User: A proline wedged between two glutamates stands out at this site on a Burkholderiaceae helix-turn-helix transcriptional regulator.
The target, possibly one domain of the protein, is: MRRCAMGVLARRIRQARLAAGMSQVELALEAGIEPETASSRMSRYESGLRIPDPELVERMAAVLSRPPGWFYEPNEQLAELLLTAWRLRPADRRRVMALAEELVVR
The starting 93-residue minibinder is: DDDDSSISSEELAAAALRVALRRYRRYPALGPRARRAGLPPAELAAVRALVRYFRRLPHFEDLVRRRPEVRDMWRTFVELVEAADARDAARRR

The two are predicted to dock like this:
């Protein structure tokens, strides 16, 4: 589980960073990593050689406009569902949840 | 390339300044409540790291003198960090 989460986390960070059009240094600086180590630390996080602590993941998630849970979800379809639902207005999210609950009971 | 840790000190300084100015431009959108209550933890961490870095950066004082937006950003960032440090110190008492 932990090794699987590490590989997924590294891939998700890189995926979200590239989708945002950000360099590794830029993401590191936005997330509050010390500038002198920004590039090397981010490179290690995205290669899985170093695990960012949960507080840093929270900061990167905020910078990249994604829920922290998305970074840890290995299933691509569930990750996409989570991100899409997270972006919905509260009323629309409730409608999606109601449909999902209906389908599970069927 | 963009994933390599090889970045010159000049490139790093330019990137840090761009990030700092972009972040500063967002502060006018924050209401008086956000200024009084302080920054969210993630925002404060980024500002603290940038302030520490700029204090060590050669010629940053020259930029502050020459560029009004850099000067205004610097004053704001230092005030935010000092206020946060004061709150942290008061909580420890």
């Amino acid at each position: 589980m932990r090794r699987c989460a590490m590989g997924v986390l590294a891939r998700r960070i890189r995926q979200a960073r590239l989708a945002a059009g950000m360099s590794q240094v830029e993401l590191a600086l936005e997330a509050g990593i010390e500038p002198e180590t920004a590039s090397s630390r981010m490179s290690r996080y995205e290669s899985g050689l170093r695990i960012p602590d949960p507080e840093l993941v929270e900061r990167m998630a905020a910078v990249l406009s994604r829920p922290p849970g998305w970074f840890y979800e290995p299933n691509e379809q569930l990750a996409e569902l989570l991100l899409t639902a997270w972006r919905l207005r509260p009323a629309d999210r409730r409608r999606v949840m109601a449909l999902a609950e209906e389908l599970v009971v069927r | 390339d963009d994933d390599d840790s090889s970045i010159s000190s000049e490139e790093l300084a330019a990137a840090a300044l761009r990030v700092a100015l972009r972040r500063y431009r967002r502060y006018p959108a924050l209401g008086p409540r956000a200024r009084r209550a302080g920054l969210p933890p993630a925002e404060l961490a980024a500002v603290r790291a940038l302030v520490r870095y700029f204090r060590r950066l050669p010629h940053f004082e020259d930029l502050v003198r020459r560029r009004p937006e850099v000067r205004d950003m610097w004053r704001t960032f230092v005030e935010l960090v000092e206020a946060a440090d004061a709150r942290d110190a008061a909580r420890r008492r």
What surrounds that proline?

Expert: The target's Pro35 and nearby Val25 and Leu29 offer nonpolar surface, amid the acidic Glu26, Glu30, Glu34 and Glu36. Every structure and binding outcome here is computed, not measured. Mutated residues are always the binder's, and the partners they touch are the target's.

User: The first trial is R22E+A46G. In helix 1, Arg22 forms a salt bridge with Glu30; in helix 3, Ala46 grazes Leu29, Glu30 and Gly32. Help, hindrance or neither?

Expert: A large predicted hindrance, with no reliable pose. Glutamate probably repels Glu30, and glycine may loosen the helix.

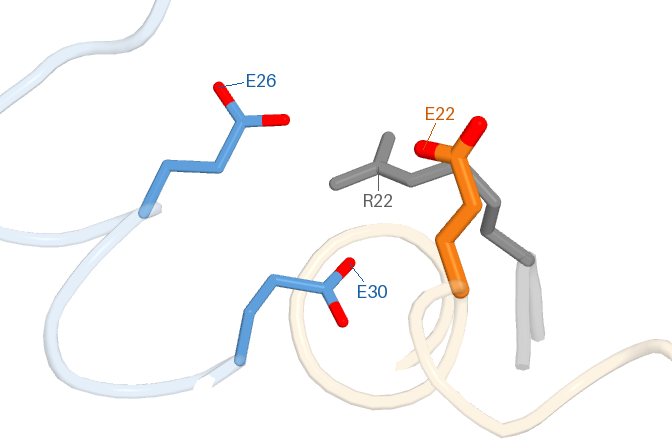
R22E overlaid on the earlier pose near Glu26 and Glu30, with the old side chain gray, the new orange and target residues blue. These views use one predicted model apiece and draw its polar contacts as dashes; the text follows the consensus of the predictions, so the two can differ.

User: Leu12, in helix 1, rests on Pro35, and Arg56, in helix 3, pairs with Glu36. Does L12Y+R56N bind less well?

Expert: Yes, far less well in prediction, and its placement is uncertain. Tyrosine may crowd the proline, while asparagine lacks arginine's charge.

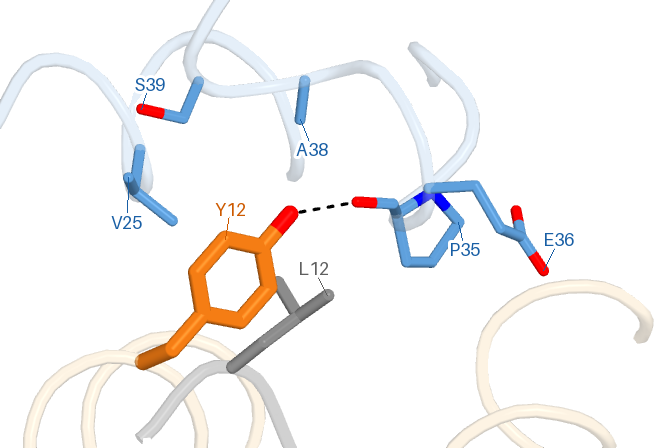
L12Y near Val25, Pro35 and Glu36.

User: Val19 covers Leu29 and Glu30, while Arg23 binds Glu30's side chain and backbone. What is the effect of V19K+R23H?

Expert: Strongly negative, the prediction says, with no dependable pose. Lysine's charge may sit poorly against Leu29, though histidine could also contribute.

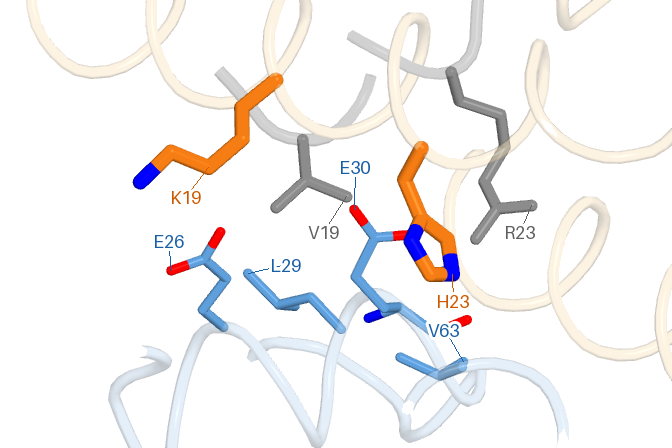
V19K+R23H overlaid on the earlier pose near Leu29 and Glu30.

User: L12N+A15Y changes the Pro35 contact and Ala15, which brushes Val25 and Leu29. Stronger or weaker?

Expert: The modelled complex is much weaker and its arrangement unclear. Asparagine is a poor nonpolar partner, and tyrosine may not fit.

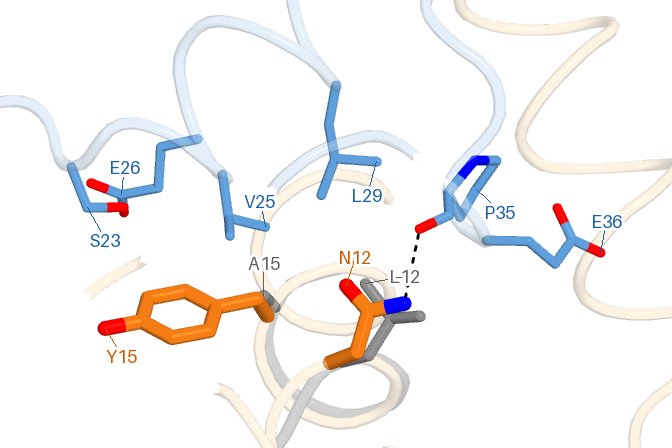
L12N+A15Y near Val25, Leu29 and Pro35.

User: Your verdict on R22N+Y53L? Arg22 pairs with Glu30, and Tyr53, in helix 3, lies across Pro35 and Glu36.

Expert: A major predicted hindrance. Asn22 hardly reaches Glu30, and Leu53 keeps only Pro35. Both lost contacts plausibly matter.

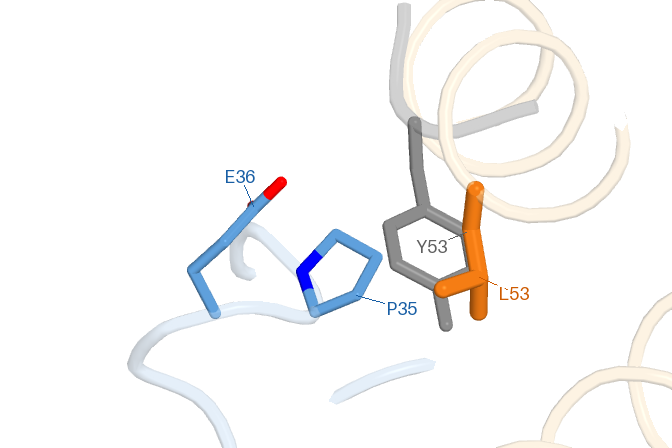
Y53L near Pro35 and Glu36.

User: A15N+Y53Q replaces the alanine near Val25 and the ring on Pro35. Is binding poorer?

Expert: Yes, far poorer by prediction, with no trustworthy pose. Both amides probably suit these nonpolar surfaces badly.

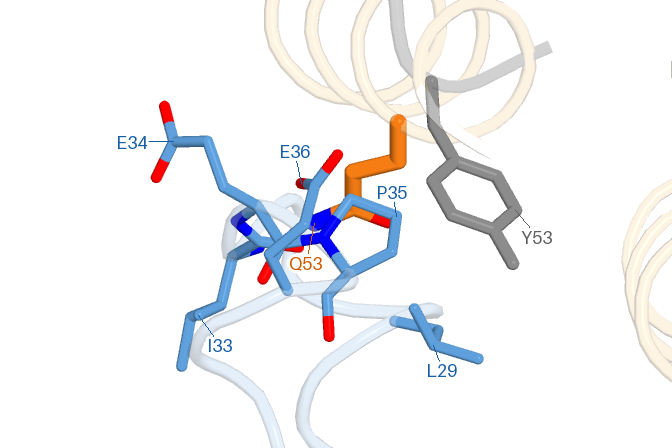
Y53Q overlaid on the earlier pose near Pro35 and Glu36.

User: Asp3, in the opening loop, has no lasting partner, while Leu12 has Pro35. What does D3Q+L12W do?

Expert: The computed effect is sharply negative, and docking is uncertain. Leucine may simply fit best, though none of its replacements comes alone.

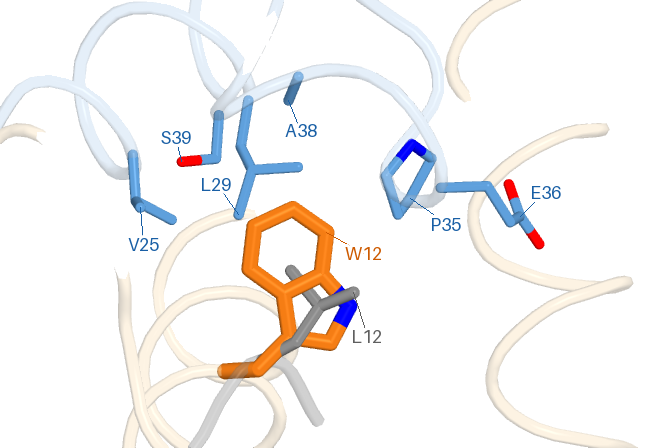
L12W near Val25, Leu29 and Pro35.

User: Loop residue Ile7 leans on Val25, and Arg56 bridges to Glu36. Does I7A+R56E strengthen or weaken the complex?

Expert: It is predicted to weaken it greatly, leaving no clear pose. Alanine offers less packing, and glutamate likely repels Glu36.

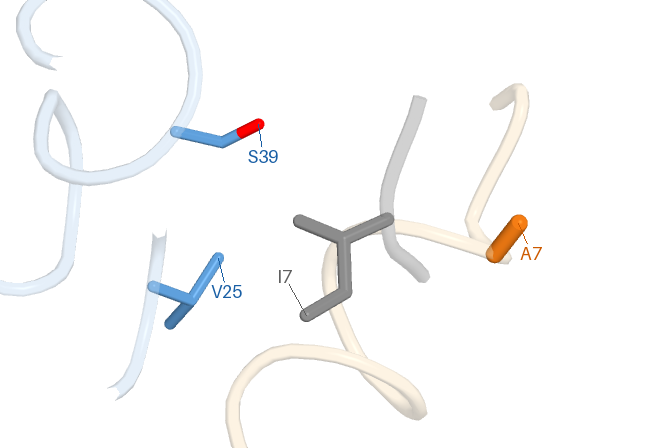
I7A near Val25 and Ser39.

User: Ser5 touches Ser40, and Tyr53 covers Pro35 and Glu36. Is S5L+Y53R a help?

Expert: It is a large predicted hindrance, without a settled pose. Despite the nearby acids, arginine may not replace a ring against proline; leucine's share is unknown.

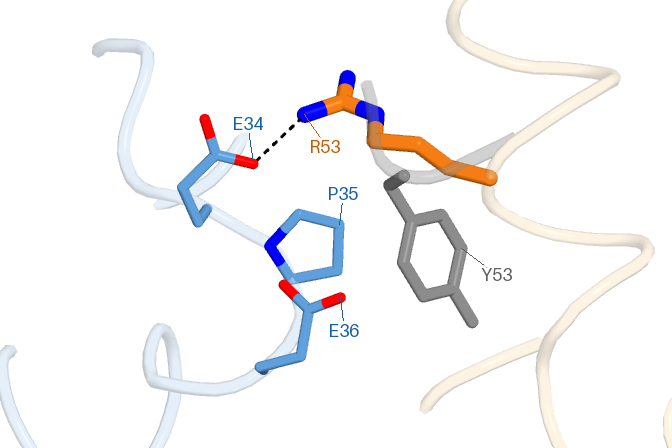
Y53R near Glu34, Pro35 and Glu36.

User: A46L+R56E alters the light contact around Gly32 and the Glu36 bridge. Does it bind less well?

Expert: Yes, much less well in the model. Leu46 only skims Leu29 and Glu30, while Glu56 sits near Glu36, suggesting charge repulsion.

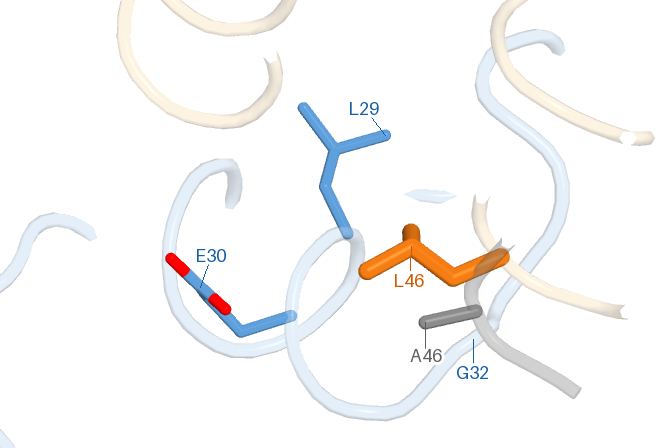
A46L near Leu29, Glu30 and Gly32.

User: What about D3Q+R22I, changing the unengaged Asp3 and Glu30's partner Arg22?

Expert: Strongly negative in prediction, with no convincing placement. Every Arg22 replacement removes the positive charge, a plausible shared cause.

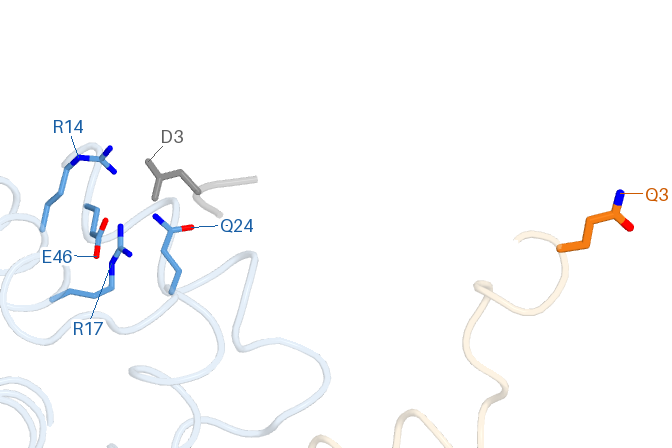
D3Q overlaid on the earlier pose near Arg14, Arg17, Gln24 and Glu46.

User: D3T+A46V changes Asp3 again, plus the alanine skimming Gly32. Stronger or weaker?

Expert: Neither, as computed, so the starting design remains the current lead. Thr3 stays unengaged and Val46 nestles against Gly32, where a modest enlargement seems tolerated.

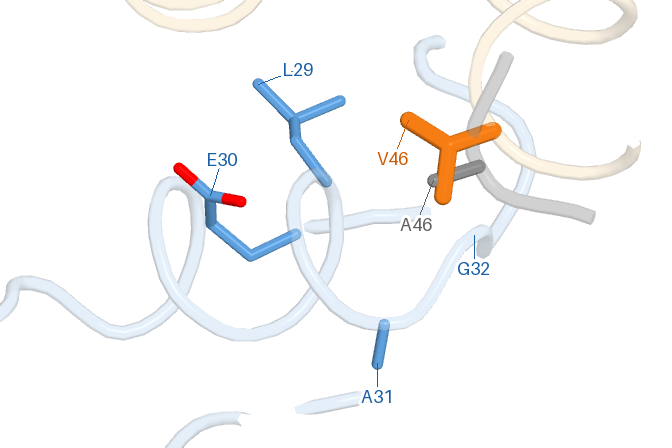
A46V near Leu29, Glu30 and Gly32.

User: Your verdict on R23F+R93Q? Arg23 grips Glu30, while the terminal Arg93 has no regular partner.

Expert: A predicted help, and both mutations enter the current lead. Neither new residue holds a steady contact. Ser5 gains a backbone hydrogen bond with Ser39 and Arg56 a bridge to Glu34, while Val19 leaves Glu30. Arg23's bonds appear dispensable, but the contacts don't show which mutation helps.

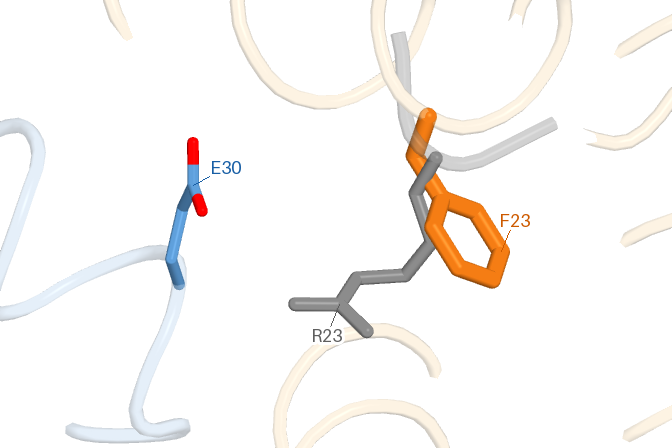
R23F near Glu30.

User: Asp1 grazes Leu18, and Ala49, in helix 3, sits against Gly32 and Glu34. Does D1N+A49S bind less well than the current lead?

Expert: Yes, far less well, by prediction. Asn1 is unengaged; Ser49 keeps Gly32 and hydrogen-bonds to Ile33's backbone, but loses Glu34. Perhaps the new bond cannot repay burying a polar group.

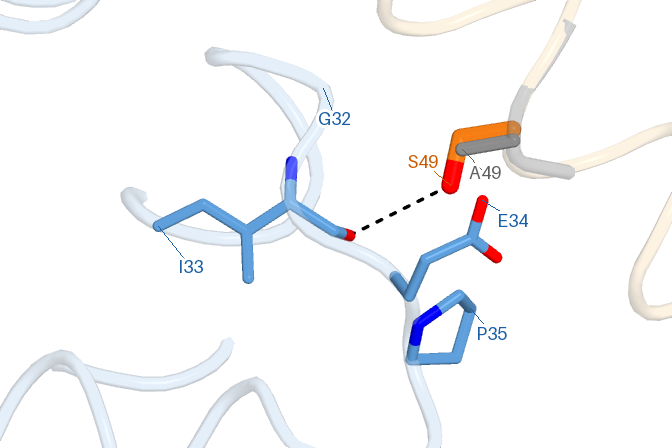
A49S near Gly32, Ile33 and Glu34.

User: Ser5 now bonds with Ser39, and Ala15 still brushes Val25 and Leu29. The effect of S5A+A15L?

Expert: Neutral, computationally, so neither is kept. Leu15 packs against both residues and Phe23 reaches Glu30, but Ala5 loses the hydrogen bond. Gains and losses may cancel.

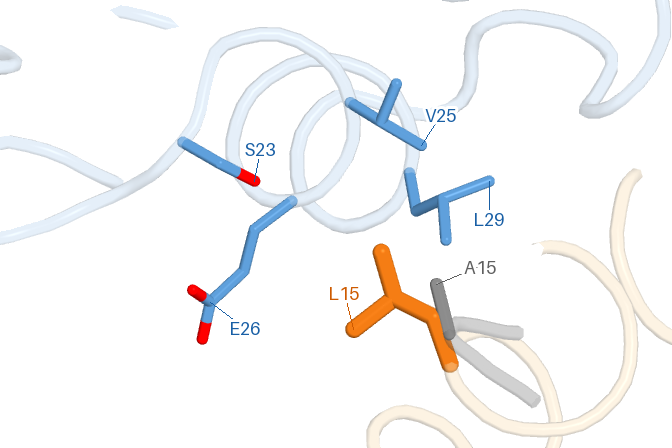
A15L near Val25 and Leu29.

User: A15L+F23L enlarges that same alanine and replaces Phe23, which lacks a steady partner. Does it strengthen or weaken the complex?

Expert: It strengthens the predicted complex and becomes the current lead. Leu15 meets Val25 and Glu26, Leu23 stays unengaged, the binder's Arg26 bridges to Glu30, and Ser5's hydrogen bond disappears. Fuller packing may help, but A15L is never tested alone.

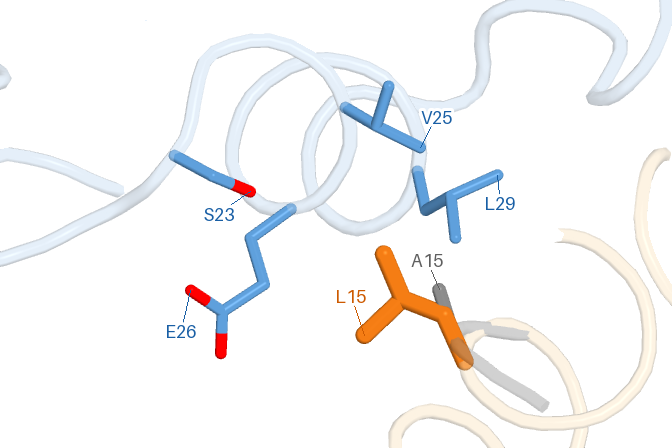
A15L near Val25, Glu26 and Leu29.

User: L15F+A49K swaps that leucine on Val25 and Glu26 and the alanine against Gly32 and Glu34. Help or hindrance?

Expert: A large predicted hindrance, despite added contacts. Phe15 also reaches Ser23, Val19 regains Glu30, and Lys49 bonds to Gly32's backbone and pairs with Glu34, which Arg56 loses. Lysine may merely displace a good partner, or the larger residues may crowd the interface.

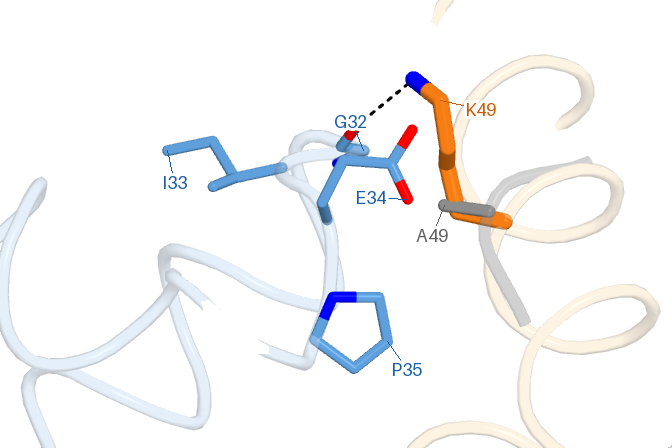
A49K near Gly32 and Glu34.

User: Ala16 grazes Leu29, and Asp62, in helix 4, has no stable partner. Is binding poorer with A16S+D62E?

Expert: No, it is predicted to bind about as well, and the current lead stays. Ser16 skims Leu29 and Pro35, Glu62 remains unengaged, and Leu15 adds Leu29. These conservative changes seem peripheral.

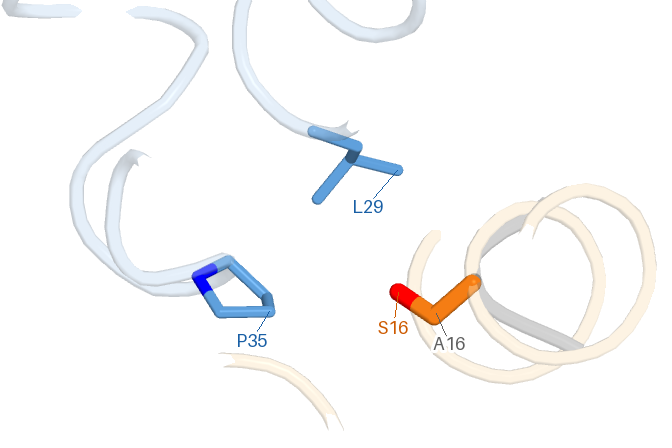
A16S near Leu29 and Pro35.

User: Which design is best overall?

Expert: The one carrying A15L+R23L+R93Q, which has a confidently modelled interface and is predicted to bind far better than the start.
Its sequence is: DDDDSSISSEELAALALRVALRLYRRYPALGPRARRAGLPPAELAAVRALVRYFRRLPHFEDLVRRRPEVRDMWRTFVELVEAADARDAARRQ

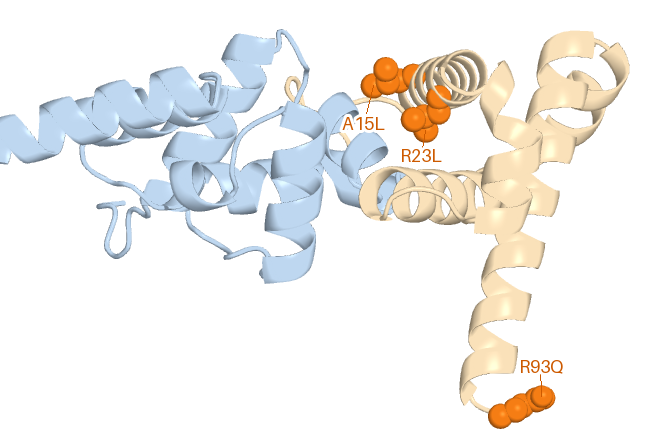
The final complex, with the target pale blue, the binder pale orange and changed side chains as orange spheres.

User: So what does this target want?

Expert: The predictions favor nonpolar packing flanked by positive charge, although paired mutations leave individual roles inferred. On the binder, Leu12 and Tyr53 cover the target's Pro35, Leu15 meets Val25, and Val19 meets Leu29. Arginines at 22 and 26 serve Glu30, with Arg22 also reaching Glu26; those at 52 and 56 serve Glu34, with Arg56 also reaching Glu36.

Small side chains suit the close approach of helix 3: alanines 42 and 45 against the target's Arg59, alanine or valine at 46, and alanine at 49 against Gly32. Position 23 needs no salt bridge. The predictions argue against removing or reversing the charge at 22 or 56, putting aromatics at 12 or 15, replacing Tyr53, or adding polar groups at the packing positions, even when they make new bonds.